# Minibinder substitutions against ribosomal RNA small subunit methyltransferase G

The target is ribosomal RNA small subunit methyltransferase G from Eubacteriales.

Target sequence: METEFKEKLQILLAGAEIEMTRQMLQQSVRYYTLLVEENKKYNLTSITKPEEAAEKHFLDSLLLLPDLDEYKKPQVIDVGSGAGFPGLPLKIIRPELQMTLMDSAGKKTLFIDKIISELGLQGARTVHARAEEHALEYREYYDLALSRAVAEMRVLMELTIPLIKVGGKVIISKGPGVQEEIKTATNALQMLGGEVERVREFTLPVSGDKRAVVRIAKTHTTPPKYPRRPGMPGKRPL

Starting minibinder: SKKEKVLKIMEEIEDALQRNARQIAYYLQAVKENLGGFSEEDIEMIRLMRDAIPKSREKIIAKIEELEEAIK

In silico complex, binder last:
Amino acid sequence: METEFKEKLQILLAGAEIEMTRQMLQQSVRYYTLLVEENKKYNLTSITKPEEAAEKHFLDSLLLLPDLDEYKKPQVIDVGSGAGFPGLPLKIIRPELQMTLMDSAGKKTLFIDKIISELGLQGARTVHARAEEHALEYREYYDLALSRAVAEMRVLMELTIPLIKVGGKVIISKGPGVQEEIKTATNALQMLGGEVERVREFTLPVSGDKRAVVRIAKTHTTPPKYPRRPGMPGKRPL
Amino acid sequence: SKKEKVLKIMEEIEDALQRNARQIAYYLQAVKENLGGFSEEDIEMIRLMRDAIPKSREKIIAKIEELEEAIK
Repeated sequence: METEFKEKLQILLAGAEIEMTRQMLQQSVRYYTLLVEENKKYNLTSITKPEEAAEKHFLDSLLLLPDLDEYKKPQVIDVGSGAGFPGLPLKIIRPELQMTLMDSAGKKTLFIDKIISELGLQGARTVHARAEEHALEYREYYDLALSRAVAEMRVLMELTIPLIKVGGKVIISKGPGVQEEIKTATNALQMLGGEVERVREFTLPVSGDKRAVVRIAKTHTTPPKYPRRPGMPGKRPL
Repeated sequence: SKKEKVLKIMEEIEDALQRNARQIAYYLQAVKENLGGFSEEDIEMIRLMRDAIPKSREKIIAKIEELEEAIK
């Protein structure tokens, strides 16, 4: 299981021209091992098979790397981090990232804390909160917000854009249909102070899954009324 | 090292102070933008913003106590 994960990840990274040091690869294998072990207790993910995890968790997360290139030591928040994707794989490869991994589920943040400790990651922390609550203290604080969370783009925009600085970016992973989601999010983007800057589309090499990475630039401050109170963005998307 | 720990805590205090100042500024802006009429939803949001300010101040005080312990 661990050996197969390591071998499959190395093949996938080579195909994507992504380099890992020996230490980064060891950290990734350790993370995968702990994910599988803890998943028996907590149902952290439905994806535990070695090749599937290497592709759909690790490679998929690392597809965001080109959108981080211009930043040296950014303050980064991963919104709805789940089991730590995309934030932890990115933090492993870019150890200089100041990574905050946020999820509203306590079992998720406890697992992420375990990974941070076991891998010795410096400059990483968890936040057990909803994005709307976190924004009360951390409004327009981060350079970057990341998300792979399953939610409509309009909802993700209200949960992420208020957290980043003017001049910062939101970088999100989406499945197929990204262009239609962008069209439905036009009003939300204008209201929140963001605009789509870049869309990169991919086909994952093993599964054939269609993926997209969307980068949103924050061009204006977000009006104080956003994000709306906890639960409202999901209930009544902008 | 002790020096590195102390400097790290000092940076965290400075960062928290800046966040607290921004919380107050955003709260005041929200009040100002609604002087023409406050909806029930606006009042609820403004109350949430208000309530977050003391919580952040409590965190700053706790960090100052942490600094005092670290310099012993």

All structures and binding effects are computed estimates, untested by experiment.

## 1. R19K and S56D

The starting design is the first baseline. R19, on binder helix 1, forms a salt bridge with target E137, hydrogen bonds to target Y138 and rests against that ring and Y141. S56, on binder helix 2, only grazes target E137.

On this prediction, R19K with S56D would make binding much weaker. The model finds no reliable pose, so new contacts cannot be assigned. Lysine keeps the charge but lacks arginine's flat guanidinium group, which suits aromatic neighbors, and aspartate may be repelled by target E137. Either could be responsible, and the baseline stays.

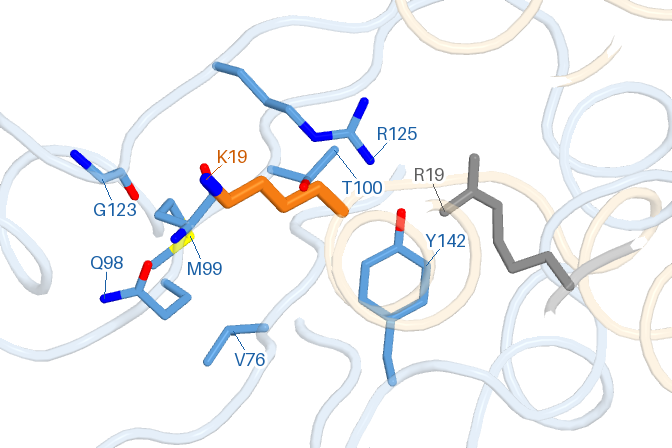
R19K, with the variant laid onto the earlier pose, shows the old side chain in gray, the new one in orange and target residues in blue, including V76, T100, R125 and Y142. Here and below, any dashes link polar atoms that lie close in one sampled model; the text counts only contacts that most of the models share.

## 2. R19I and A52M

R19I replaces the same arginine beside target E137, Y138 and Y141. A52M lengthens a small helix 2 residue that touches target L136.

With this pair, the predicted association seems to deteriorate sharply, again without a dependable pose. Isoleucine can make neither the salt bridge nor the hydrogen bond, and methionine may crowd target L136. The two effects cannot be separated, and neither substitution is kept.

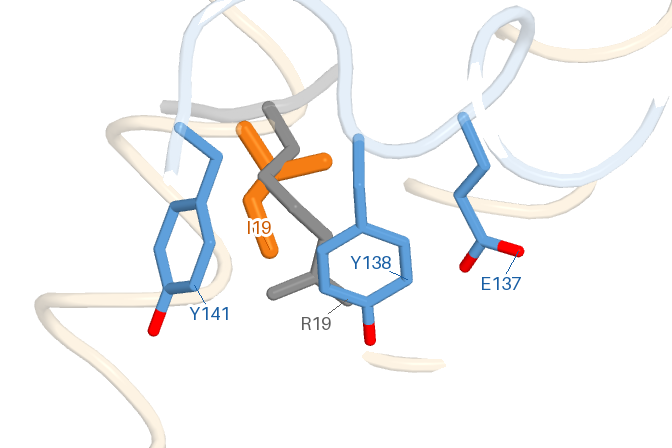
R19I is shown with target E137, Y138 and Y141.

## 3. A30Y, M45Q and S56M

In the baseline, binder A30 touches target P224, M45 lies against target R228, and S56 makes marginal contact with target E137.

The three substitutions are evaluated together, and the predicted effect on binding is favorable. Y30 covers target P224 and extends to K225, Q45 hydrogen bonds to the backbone of target P227, and M56 settles against target E137. Binder Q23 loses its contact with target E137 and its hydrogen bond to the L136 backbone. An aromatic ring suits a proline surface and an amide suits exposed loop backbone, so the gain may be shared. This design becomes the baseline.

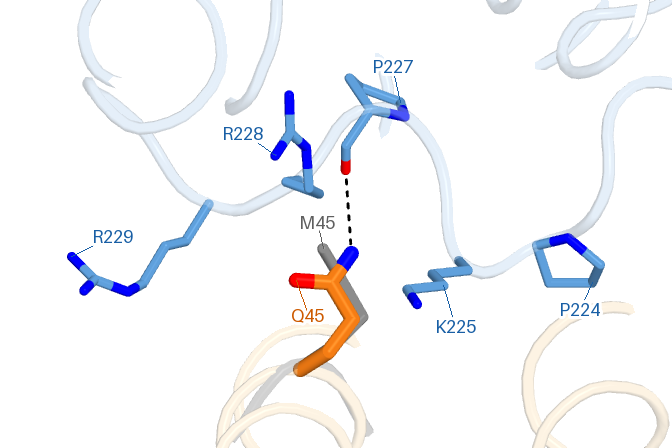
M45Q is shown with target P224, K225, P227, R228 and R229.

## 4. Q23A and Q29K

Both positions lie on binder helix 1, where Q23 now rests against target L136 and Q29 against target P224.

The modeled binder is likely tighter than the baseline. A23 only brushes target L136, while K29 maintains the contact with P224. Binder Y26 and E33 also come to lie against that proline, and Q45 gains a hydrogen bond to the target R229 backbone. The pair may let the binder sit better against this loop, although neither substitution is tested alone. Both are carried forward.

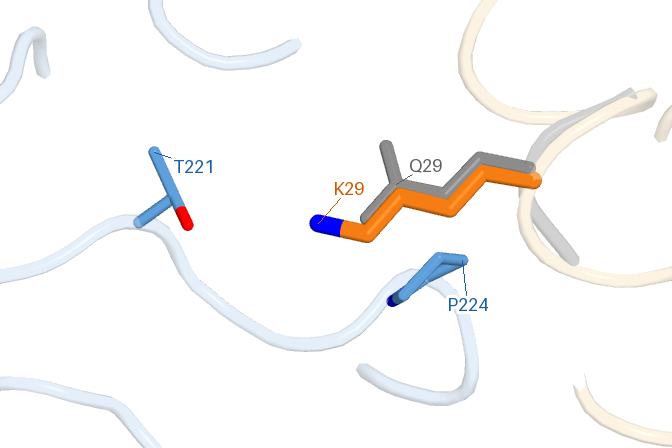
Q29K is shown with target T221 and P224.

## 5. D15G, Y30F and E44I

Binder D15 touches and hydrogen bonds to target Y141. Y30 covers target P224 and K225, and E44 forms a salt bridge with target R229.

Carrying these substitutions, the binder is expected to attach less firmly. G15 has no persistent target contact, F30 preserves the ring contacts, and I44 touches target R229 without pairing with its charge. Salt bridges appear from binder R19 to target E137 and from binder E41 to target R229, but apparently do not compensate. The lost polar contacts and glycine's tendency to destabilize helices are plausible causes. The baseline is unchanged.

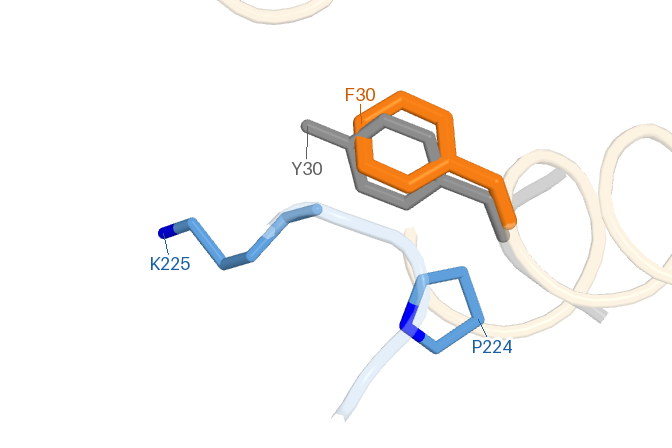
Y30F is shown with target P224 and K225.

## 6. R22K, E41D and A52F

Binder R22 hydrogen bonds to the backbone of target R139. E41 lies at the fringe of target R229 and M232, and A52 just reaches target L136.

The computed consequence is that binding worsens greatly. K22 bonds to the backbone of target E140 instead, D41 forms a salt bridge with target R229, and F52 presses against target L136 and E137. Binder R19 also pairs with target E137. These contacts do not explain the decline. Because design 2 also enlarges position 52 and fares poorly, limited room there is a possibility. The design is discarded.

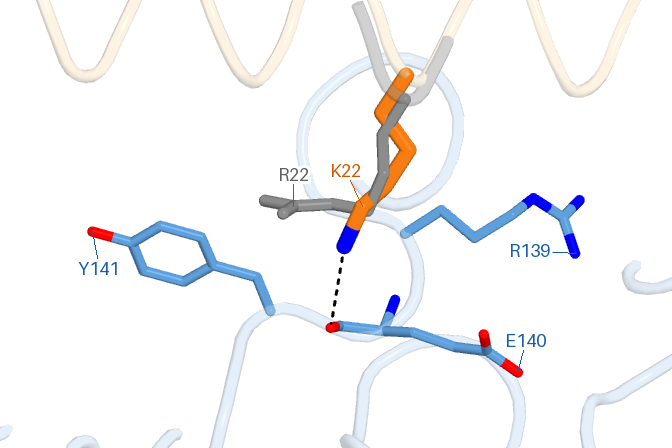
R22K is shown with target R139, E140 and Y141.

## 7. M49R and E68D

M49, on binder helix 2, makes only glancing contact with target L136 and P224. Binder E68 has no lasting contact with the target.

On this prediction, M49R with E68D would make binding stronger. R49 hydrogen bonds to the backbone of target P224, K225 and P227, despite lying near the like charge of target R139. Binder Q45 gives up its bond to target P227, and E41 gains a salt bridge with target R229. D68 remains out of contact, so the likelier contributor is the arginine, whose guanidinium can reach several backbone carbonyls at once. Both substitutions enter the baseline.

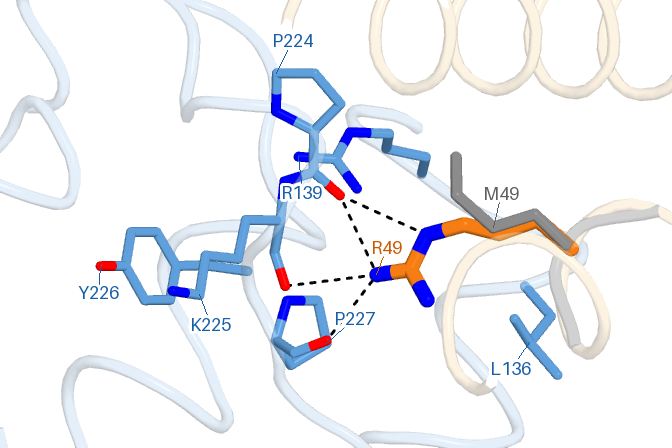
M49R is shown with target L136, R139 and P224 through P227.

## 8. R19L, Y26L and E41H

Binder R19 lies against target Y138 and Y141. Y26 spans target R139 and P224 and hydrogen bonds to E140, while binder E41 pairs with target R229.

With these substitutions, the modeled association seems to deteriorate severely, and no trustworthy pose emerges. Leucine lacks the reach and hydrogen bonding of either arginine or tyrosine, and histidine removes a negative charge. Several parts of the interface change at once, so no single cause can be assigned. The baseline stands.

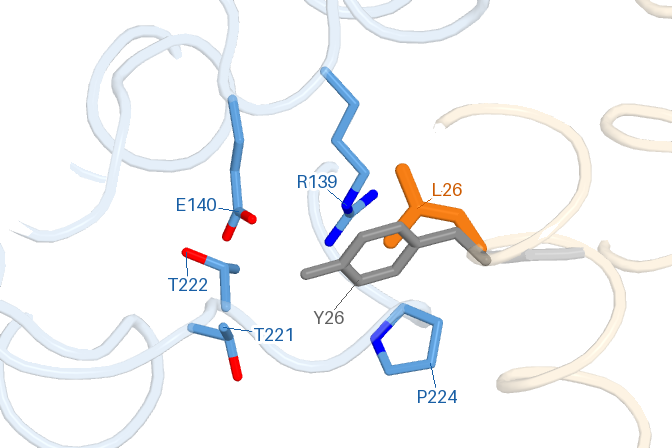
Y26L, with the variant laid onto the earlier pose, is shown with target R139, E140, T221, T222 and P224.

## 9. A23Q and R49M

These substitutions restore two starting residues. Binder A23 grazes target L136, and R49 bonds to the backbone of target P224, K225 and P227.

The predicted effect on binding is strongly unfavorable. Q23 hydrogen bonds to the target L136 backbone, but M49 only skims target L136 and P224. Binder Q45 picks up contacts with target P224 and K225, while K29 and E33 leave that proline and R22 leaves target R139. Together with design 7, this supports a role for the R49 hydrogen bonds, although Q23 may share in the decline. A23 and R49 are retained.

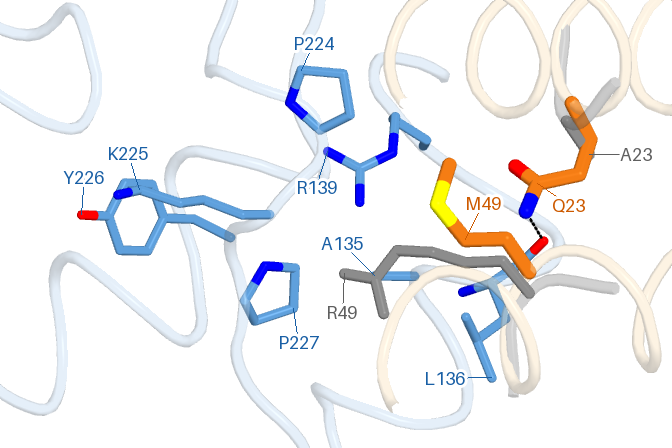
R49M and A23Q are shown with target A135, L136, R139 and P224 through P227.

## 10. K29A, L48F and R49K

Binder K29 touches target P224, L48 rests against target R229, and R49 bonds to the backbone of the target loop between them.

This variant is predicted to bind more loosely than the baseline. A29 still touches target P224, and F48 spreads across target E132, E133, L136 and R228 through P230. K49 remains near target R139 and touches K225, but keeps only the backbone bond to P224. Binder Q45 bonds to target P227 again, and E41 loses its salt bridge. Lysine probably replaces arginine only in part, and the broader contact of F48 brings no net gain in this combination. The baseline is kept.

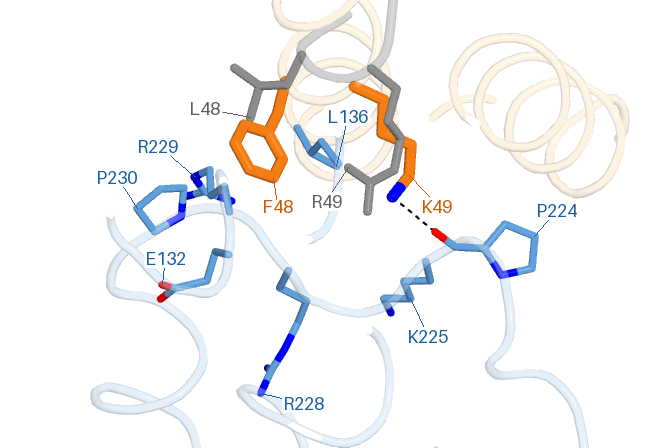
R49K and L48F are shown with target E132, L136, P224, K225 and R228 through P230.

## 11. Y30W, E33L and L48A

Binder Y30 covers target P224 and K225, E33 flanks target P224, and L48 lies against target R229.

Carrying these substitutions, the binder is expected to attach far less firmly. W30 and L33 keep their predecessors' partners, but A48 leaves target R229 and only brushes L136. Binder E44 loses its salt bridge with target R229, and R22 loses contact with target R139. Shrinking position 48 may leave R229 less well supported, though tryptophan's bulk or the charge lost at position 33 could also matter. None is adopted.

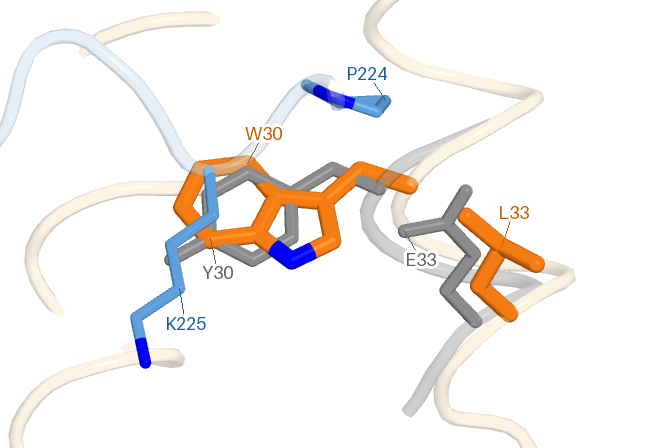
Y30W and E33L are shown with target P224 and K225.

## 12. R19N, E44D and L48E

Binder R19 contacts target Y138 and Y141. E44 forms a salt bridge with target R229, which L48 also touches.

For this combination, computed binding worsens. N19 reaches target Y141 but not Y138. D44 preserves the salt bridge, while E48 makes only marginal contact with target L136 and R229. Binder E41 loses its salt bridge, and R22 leaves target R139. Reduced coverage of the tyrosines and the loss of a nonpolar neighbor for target R229 may both contribute. The baseline remains.

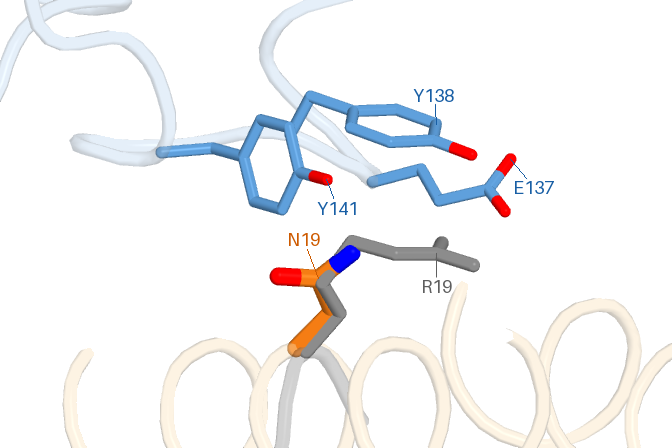
R19N is shown with target E137, Y138 and Y141.

## 13. K29F and E33A

K29 and E33, a turn apart on binder helix 1, both lie against target P224.

On this prediction, K29F with E33A would make binding much weaker. Neither new residue holds a contact with the target. Binder Q45 also loses its bonds to the backbone of target K225 and R229, and R22 leaves target R139. The pair may disturb how the whole loop is held, and an aromatic ring near a proline does not guarantee contact. The design is set aside.

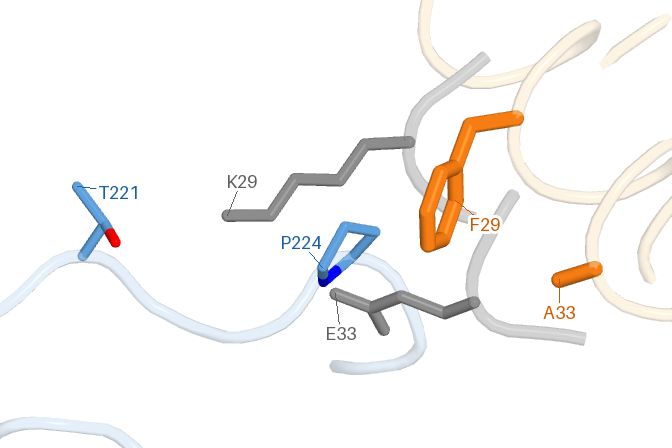
K29F and E33A are shown with target T221 and P224.

## 14. K8Q and N34S

K8 and N34 lie on binder helix 1, and neither makes sustained contact with the target.

With K8Q and N34S, the predicted association seems to hold. Both new residues also stay clear of the target, which probably explains the tolerance. Binder R49 loses its bond to the target K225 backbone without evident cost. The baseline is unchanged.

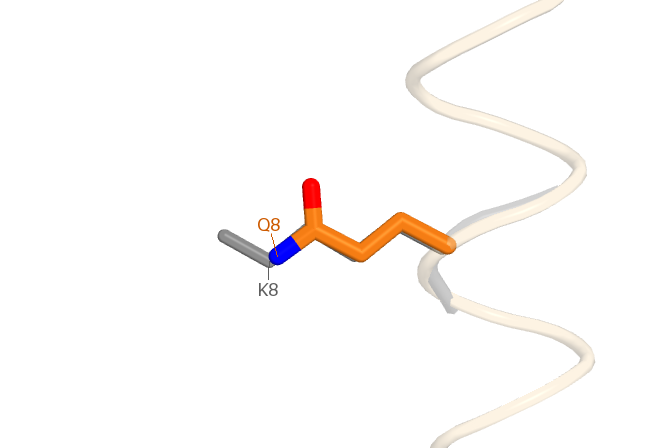
K8Q is shown with no target residue close enough to be drawn.

## 15. E33D and K59R

Binder E33 rests against target P224, and K59, on helix 2, forms a salt bridge with target E137.

The predicted effect on binding is about neutral. The shorter D33 only grazes target P224, R59 preserves the salt bridge, and binder E41 loses its pairing with target R229. Both substitutions conserve charge, which may be why the pair is tolerated. The baseline is retained.

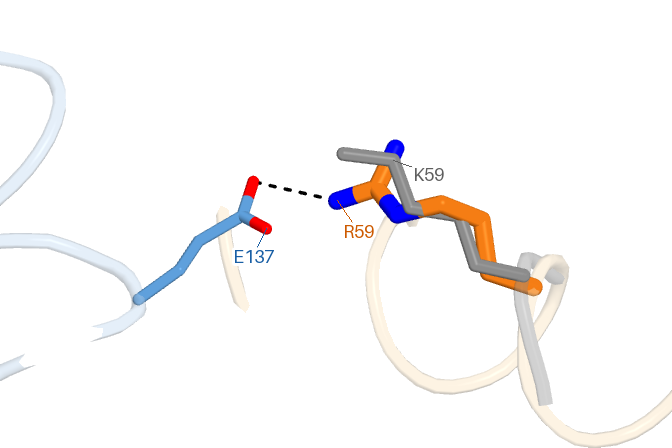
K59R is shown with target E137.

## Final design and predicted preferences

The best design overall is design 7, which carries Q23A, Q29K, A30Y, M45Q, M49R, S56M and E68D. Its interface is modeled with confidence, and it is predicted to bind far better than the start.

Final sequence: SKKEKVLKIMEEIEDALQRNARAIAYYLKYVKENLGGFSEEDIEQIRLRRDAIPKMREKIIAKIEELDEAIK

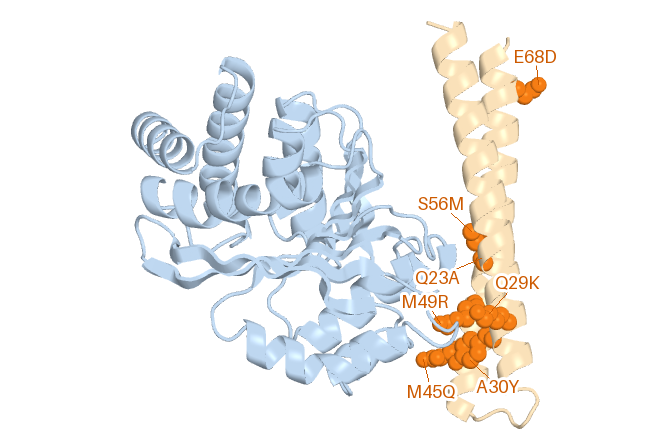
The final complex shows the target in pale blue and the binder in pale orange, with side chains that differ from the start as orange spheres.

Because substitutions are always combined, preferences at individual positions are inferences. Along the target loop from P224 to R229, the predictions favor hydrogen bond donors directed at the backbone, particularly binder R49, supported by Q45. They also favor surrounding target P224 with binder Y26, K29, Y30 and E33. Target R229 is met by a leucine at binder position 48 and acidic residues at 41 and 44, although the E41 salt bridge appears dispensable.

Along target L136 to Y141, the favored arrangement places binder D15 and R19 against the tyrosines, R22 beside target R139, and Y26 where it can bond to target E140. Binder positions 23 and 52 are small near target L136, while M56 and a positive residue at 59 meet target E137.

The predictions discourage replacing R19 or L48, enlarging A52, exchanging R49 for lysine or methionine, and making position 33 nonpolar, since every design with such a change falls below its baseline. Polar exchanges away from the interface appear tolerated, but additional contacts alone do not ensure stronger predicted binding.